The target was a DUF1488 family protein from Paraburkholderia tropica.

Target sequence: MLFEWRSVGMQIRFSREAVRFSPGGILFDAWIDDVPLVCEISSEALIEHFGASPSRTGCLIAFNAHRTEIEVVAARTIPHRVASGHCNIFRRDFHAITRTPSGQR

Starting nanobody, numbered sequentially along its chain: EVQLVESGGGLVQAGGSLRLFCAASGFTVSNSTMAWLRQAPGKRREWVAIITSDGTTTYAKSVKDRFTISRDNAKNTVSLQMNSLKPEDTAIYFCAKENHSGDTASLSWGQGTQVTVSS

The predicted pose of the binder on its target:
Amino acid sequence: MLFEWRSVGMQIRFSREAVRFSPGGILFDAWIDDVPLVCEISSEALIEHFGASPSRTGCLIAFNAHRTEIEVVAARTIPHRVASGHCNIFRRDFHAITRTPSGQR
Amino acid sequence: EVQLVESGGGLVQAGGSLRLFCAASGFTVSNSTMAWLRQAPGKRREWVAIITSDGTTTYAKSVKDRFTISRDNAKNTVSLQMNSLKPEDTAIYFCAKENHSGDTASLSWGQGTQVTVSS
Repeated sequence: MLFEWRSVGMQIRFSREAVRFSPGGILFDAWIDDVPLVCEISSEALIEHFGASPSRTGCLIAFNAHRTEIEVVAARTIPHRVASGHCNIFRRDFHAITRTPSGQR
Repeated sequence: EVQLVESGGGLVQAGGSLRLFCAASGFTVSNSTMAWLRQAPGKRREWVAIITSDGTTTYAKSVKDRFTISRDNAKNTVSLQMNSLKPEDTAIYFCAKENHSGDTASLSWGQGTQVTVSS
């Protein structure tokens, strides 16, 4: 069920095809209501949160091992961060404490 | 069609050794980057060892100096020799192959083989 995407009237889907490398991480394709966008998960998130070996191959292995979790986090992040057809996903997006502005408490 | 079949798992006592095998078909192991990953109960899947097409090997910190990845090009297999096993090594172990097409990349992997290390 995709009810979390319906909370904002959107349907977010992810490509299950091969990915691309960027200087900062891995690019993977998504759509908001059939409008395409590109997500980029940072190498830092893959290495530090998912324990990837610090290489392009290591990041690819970690991405594919954790793809479902990455897509869940990306889907939550896209509505608040997508800009010009691009959405960056950072290490902080996988840590509830680091993703909240509660640092002012 | 790319297929990867892991074998050699089983029950072993702490301090013991076990050798895993990955039989590959549909591609040539020596032309590919191959890896072993594992997933322990209730934990995320994590990488264990990588061997690149040129033979360079890399290991996760938790298994370095205890595990050895290798390949047998004549049999088209990849192996993982696991020594000094600990209960923390208990997991399902997966063999993986890196795929490339143009500017894109992906992974293929098999069904996994269970390793259980008892104290």

All structures and binding effects described here were computed, not measured.

The first design put tyrosine in place of His100 and methionine in place of Ala105 in the binder's CDR3, which was predicted to hurt binding severely. Ala105 had formed a backbone-to-backbone hydrogen bond with target Val19 and rested against target Phe21 and Leu60, while His100 only grazed Phe21. No reliable complex emerged to explain the loss, and the starting nanobody remained the current lead.

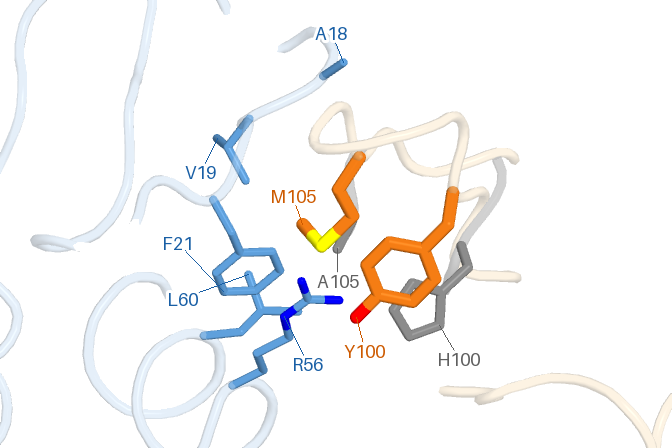
Methionine in place of Ala105 and tyrosine in place of His100, with old side chains gray, new ones orange, and target Ala18, Val19, Phe21, Arg56 and Leu60 blue. Dashes in these pictures mark polar contacts in a single prediction; the text follows the consensus of the predictions, so the two can differ.

Isoleucine in place of Ala35 and asparagine in place of Leu107 left the binder's modelled hold far looser. Leu107 had lain against target Leu60, Ile61 and Asn64, whereas Ala35 scarcely reached Ile61. A polar amide may have suited this largely hydrophobic patch poorly, although the design could not be placed with confidence.

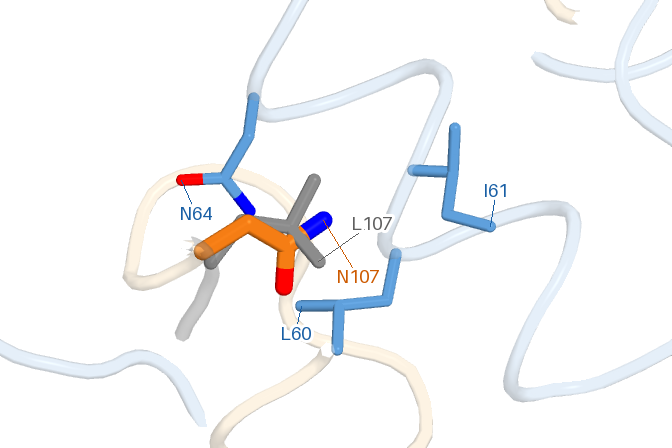
Asparagine in place of Leu107, laid onto the earlier design's pose beside target Leu60, Ile61 and Asn64.

Valine in place of Ile50 and isoleucine in place of Leu107 pushed predicted binding downward. Both original binder residues had touched target Ile61, with Ile50 also meeting target Thr57. Since the mutations preserved hydrophobicity, size or shape probably mattered, but no dependable structure showed at which position.

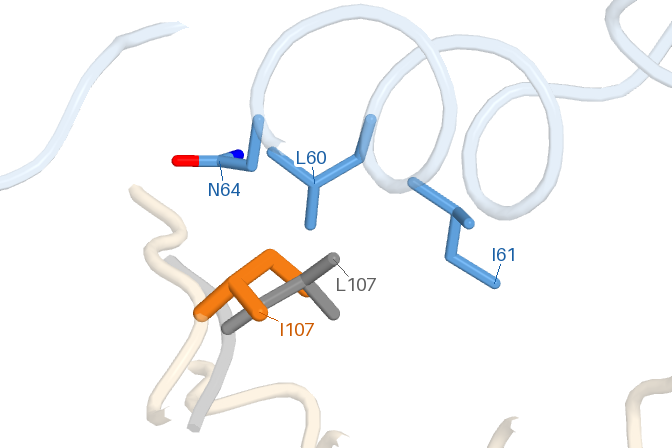
Isoleucine in place of Leu107, with target Leu60, Ile61 and Asn64.

The computed outcome for leucine in place of Ile50 and phenylalanine in place of Glu98 was a large loss against the current lead. The binder's Glu98 had hydrogen-bonded to target Thr57 and leaned on target Leu60. A phenyl ring could not supply that bond, although the altered branching at position 50 might also have contributed, and the bound arrangement was uncertain.

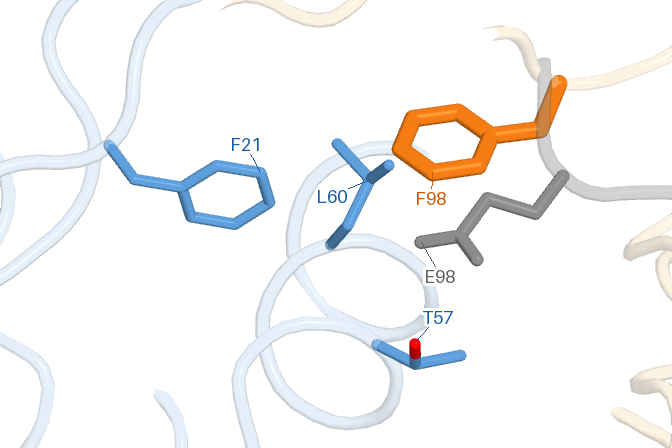
Phenylalanine in place of Glu98, with target Phe21, Thr57 and Leu60.

Binding was modelled for threonine in place of Ser53 and serine in place of Thr56, which together made little difference. These positions in the binder's CDR2 had no persistent target contact before or after, consistent with their tolerating an exchange of small hydroxyl-bearing residues. Neither mutation was kept.

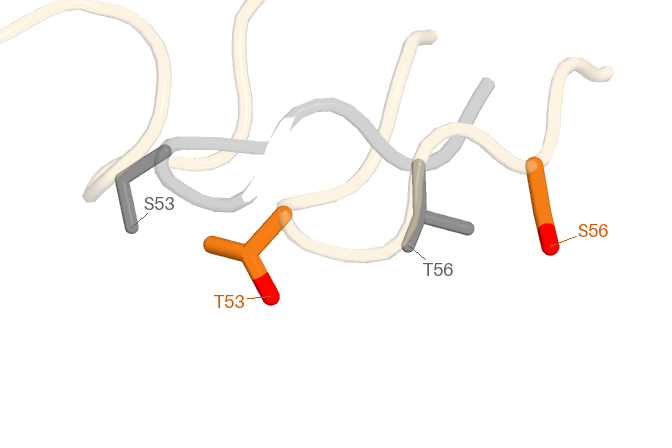
Threonine in place of binder Ser53 and serine in place of Thr56, with no target residue close enough to draw.

Valine in place of Asp103 and isoleucine in place of Ala105 greatly loosened the binder's predicted grip. Asp103 had only brushed target Val19, Arg20 and Phe21. Two beta-branched residues might have disturbed the loop around the backbone bond from position 105 to Val19, but there was no trustworthy complex against which to check this.

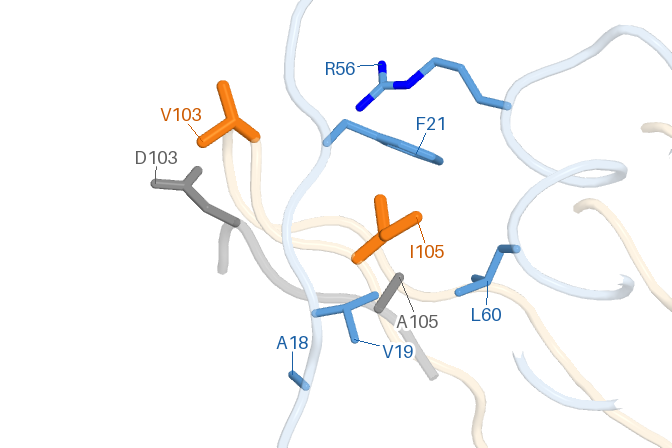
Isoleucine in place of Ala105 and valine in place of Asp103, with target Ala18, Val19, Phe21, Arg56 and Leu60.

Asparagine in place of Glu98 and phenylalanine in place of Thr104 lowered the expected affinity. The shorter asparagine may have fallen short of target Thr57, while a bulky ring replaced the small binder side chain that had sat against target Ala18. With the design's position unresolved, either explanation remained possible.

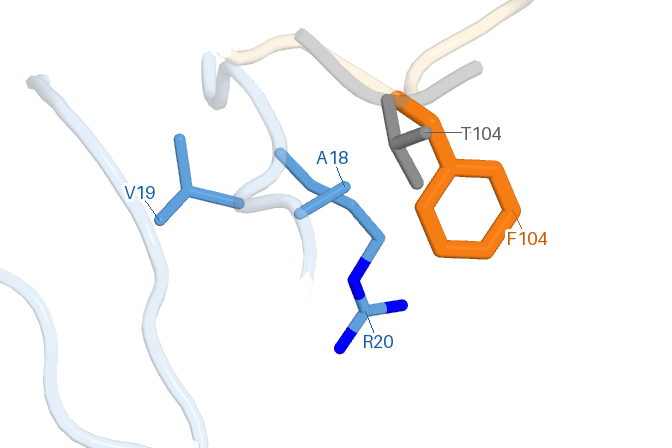
Phenylalanine in place of Thr104, with target Ala18, Val19 and Arg20.

For asparagine in place of Asp103 and tyrosine in place of Ala105, the predicted result was a large gain. The binder's Tyr105 kept the backbone bond to target Val19 and the packing against target Phe21 and Leu60, and added packing and a hydrogen bond with target Arg56. Asn103 stayed as peripheral as the aspartate had been. The contacts suggested a benefit from tyrosine's hydrophobic ring and polar tip, although its effect was not isolated. Both mutations entered the current lead.

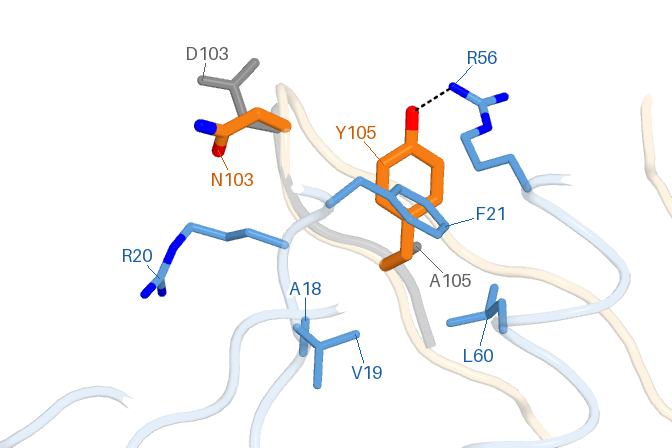
Tyrosine in place of Ala105 and asparagine in place of Asp103, with target Val19, Arg20, Phe21, Arg56 and Leu60.

Binding was next computed for leucine in place of Thr33 and serine in place of Leu107, which weakened it markedly. Thr33, in the binder's CDR1, had rested on target Thr57. No convincing complex was obtained, but serine, like asparagine earlier, would have offered little nonpolar surface to target Leu60 and Ile61.

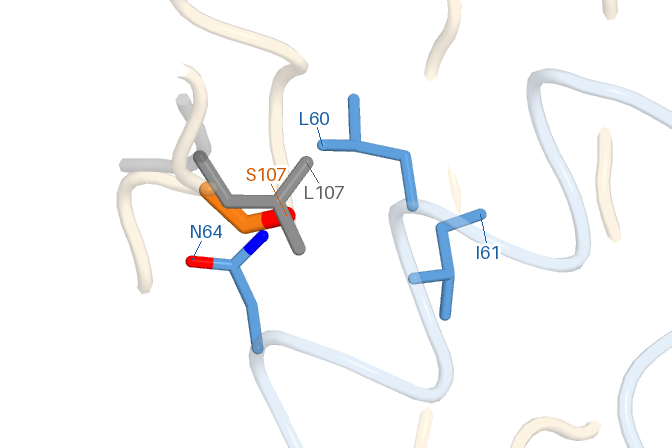
Serine in place of Leu107, laid onto the earlier design's pose beside target Leu60, Ile61 and Asn64.

Methionine in place of Glu98 and glutamate in place of Asn103 left the modelled hold much weaker than that of the current lead. The binder's Met98 still met target Leu60 but lacked the hydrogen bond to target Thr57, and its Tyr105 stopped packing against target Arg56. Glu103 remained at the margin. This suggested that packing alone was insufficient at position 98, though the added charge at 103 could not be excluded as a cause.

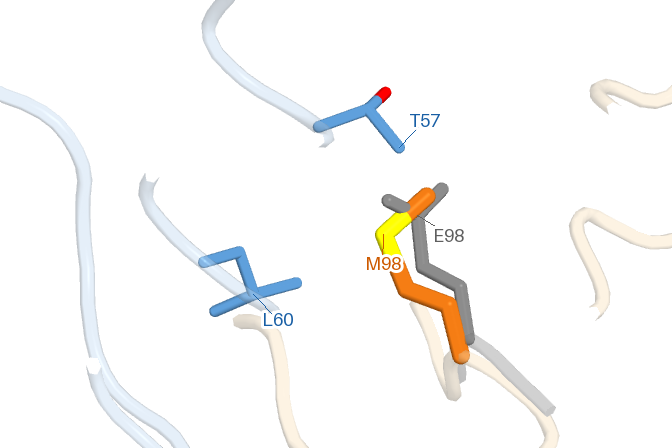
Methionine in place of Glu98, with target Thr57 and Leu60.

Lysine in place of Tyr105 and arginine in place of Ser106 drove predicted binding sharply down. The binder lost both the ring that had engaged target Phe21, Arg56 and Leu60 and the small residue beside target Ala18. Two new positive charges near the target's arginines may have been unfavorable as well, although no binding mode could be assigned reliably.

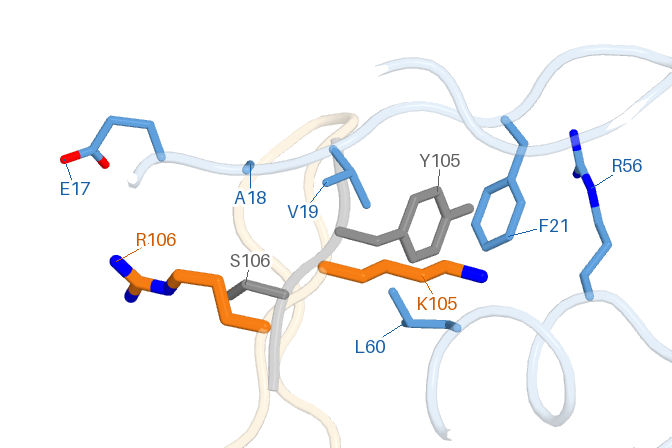
Lysine in place of Tyr105 and arginine in place of Ser106, with target Glu17, Ala18, Phe21, Arg56 and Leu60.

Against the current lead, the computed outcome for aspartate in place of Asn103 and arginine in place of Thr104 was a gain. The binder's Arg104 retained contact with target Ala18, hydrogen-bonded to its backbone and formed a salt bridge with target Asp29. Both new residues also lay against target Arg20, where the aspartate may have eased repulsion between the two arginines. These additions apparently outweighed the loss of packing between binder Tyr105 and target Arg56, and both mutations were carried forward.

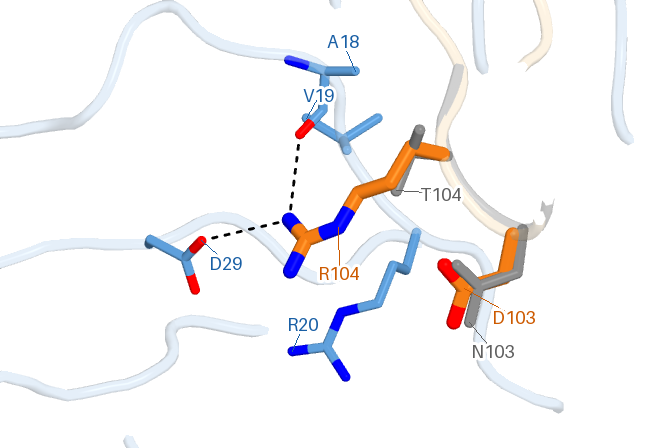
Arginine in place of Thr104 and aspartate in place of Asn103, with target Ala18, Val19, Arg20 and Asp29.

Binding was predicted for asparagine in place of Ile50 and histidine in place of Thr58, which harmed it greatly. Binder position 50 gave up its packing against target Ile61 and merely skimmed target Thr57, while position 58 lost a faint contact with target Ser53. Hydrogen bonds from binder Arg45 to target His66 and from binder Trp47 to target Gly51 also disappeared. New contacts, including a salt bridge from binder Glu98 to target Arg56, seemingly did not compensate.

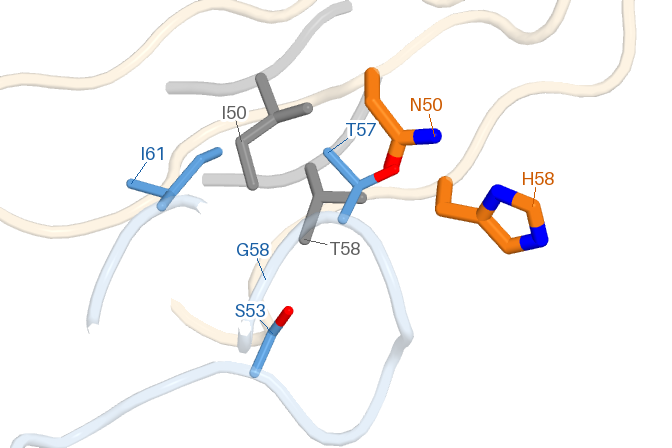
Asparagine in place of Ile50 and histidine in place of Thr58, with target Ser53, Thr57, Gly58 and Ile61.

Valine in place of Tyr105 and threonine in place of Ser106 made the binder's expected hold far looser. Both positions kept their target partners, so the local contacts did not explain the result. Farther away, binder Arg44 lost its salt bridge with target Glu69, Arg45 its bond to target His66, and Trp109 its packing against target Asn64. Removing the large ring may have changed how the whole nanobody sat.

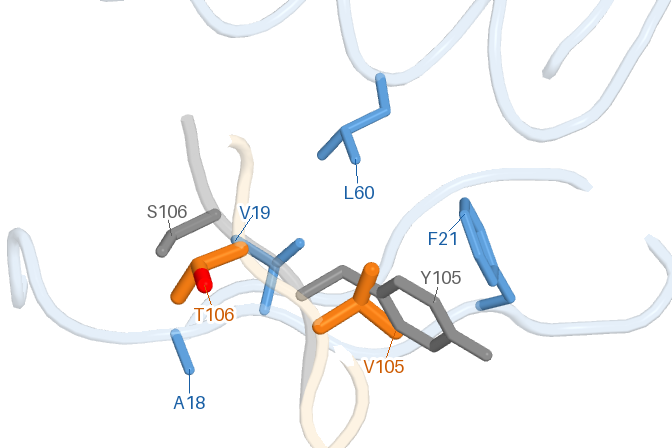
Valine in place of Tyr105 and threonine in place of Ser106, with target Ala18, Val19, Phe21 and Leu60.

Threonine in place of both Asp103 and Arg104 moved computed binding downward. The binder's Thr104 still touched target Ala18 and Arg20, but made neither the hydrogen bond to the Ala18 backbone nor the salt bridge with target Asp29. Thr103 made only glancing contacts. Relieving the like-charge pairing with Arg20 thus appeared to be worth less than the interactions surrendered.

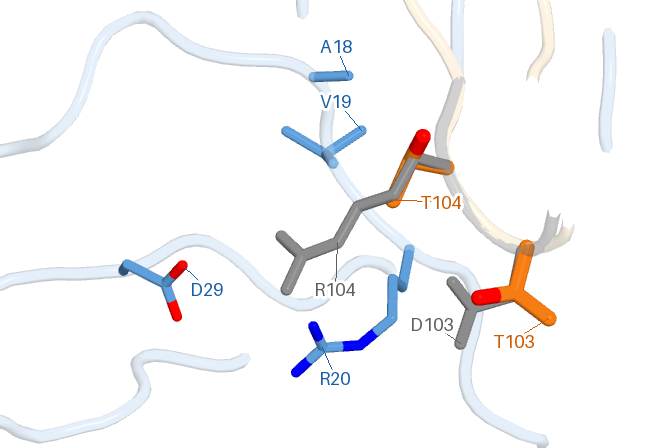
Threonine in place of both Arg104 and Asp103, with target Ala18, Val19, Arg20 and Asp29.

The predicted outcome for isoleucine in place of the binder's Thr57 and valine in place of Leu107 was a gain over the current lead. Val107 met the same target residues as leucine had (Leu60, Ile61 and Asn64), and binder position 57 had no lasting contact in either form. Binder Trp47 gained packing against target Ala52. The smaller valine may have allowed closer seating, but the contacts did not establish which mutation helped. Both were retained.

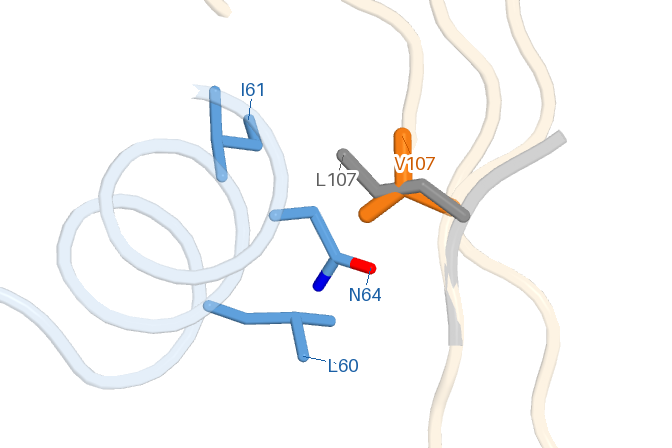
Valine in place of Leu107, with target Leu60, Ile61 and Asn64.

Binding was modelled for glutamate in place of both Asp103 and Tyr105, which weakened it. The binder's Glu105 preserved the backbone bond and lay against target Val19, Phe21 and Leu60, but presumably at the cost of holding a charge on a nonpolar surface. Glu103 hardly engaged target Arg20, and binder Arg104 lost its hydrogen bond to target Ala18. The current lead was unchanged.

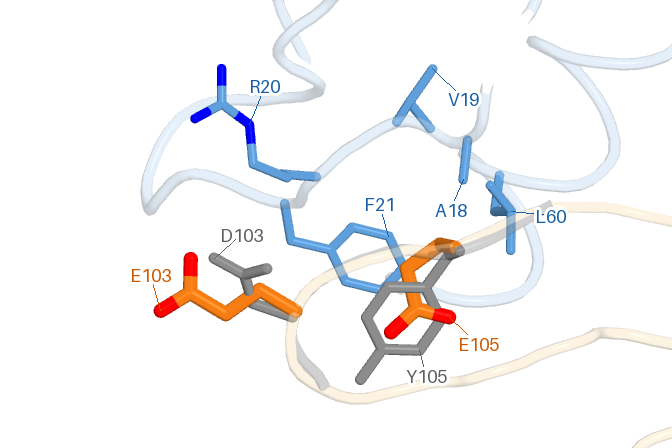
Glutamate in place of both Tyr105 and Asp103, with target Ala18, Val19, Arg20, Phe21 and Leu60.

The best design overall carried isoleucine in place of the binder's Thr57, arginine in place of Thr104, tyrosine in place of Ala105 and valine in place of Leu107. It was predicted to bind far better than the starting nanobody, with a confidently modelled interface.

Final sequence: EVQLVESGGGLVQAGGSLRLFCAASGFTVSNSTMAWLRQAPGKRREWVAIITSDGTITYAKSVKDRFTISRDNAKNTVSLQMNSLKPEDTAIYFCAKENHSGDRYSVSWGQGTQVTVSS

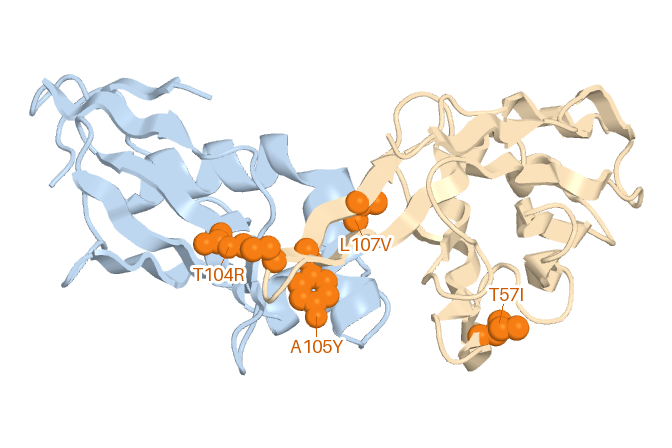
The whole final complex, with the target pale blue, the binder pale orange and the side chains that differ from the start as orange spheres.

Because mutations came in pairs, the preferences of single positions remained inferences. In the binder's CDR3, the predictions favored tyrosine at 105, covering target Phe21 and Leu60 while its backbone bonded to target Val19. They also favored arginine at 104 to reach target Asp29, alongside aspartate at 103 against target Arg20, serine at 106 against target Ala18, and glutamate at 98 to hydrogen-bond with target Thr57. The helical surface around target Ile61 was best served by aliphatic residues of particular shape, isoleucine at 50 and valine at 107. The framework residues Leu37, Arg44, Arg45, Trp47 and Trp109, never varied, supplied much of the remaining interface.

The predictions disfavored designs with small polar residues at 50 or 107, a replacement for Glu98, or a charged side chain at 105. Hydrophobicity alone did not suffice at 105 either, since designs with methionine, isoleucine or valine there all fared much worse in the models.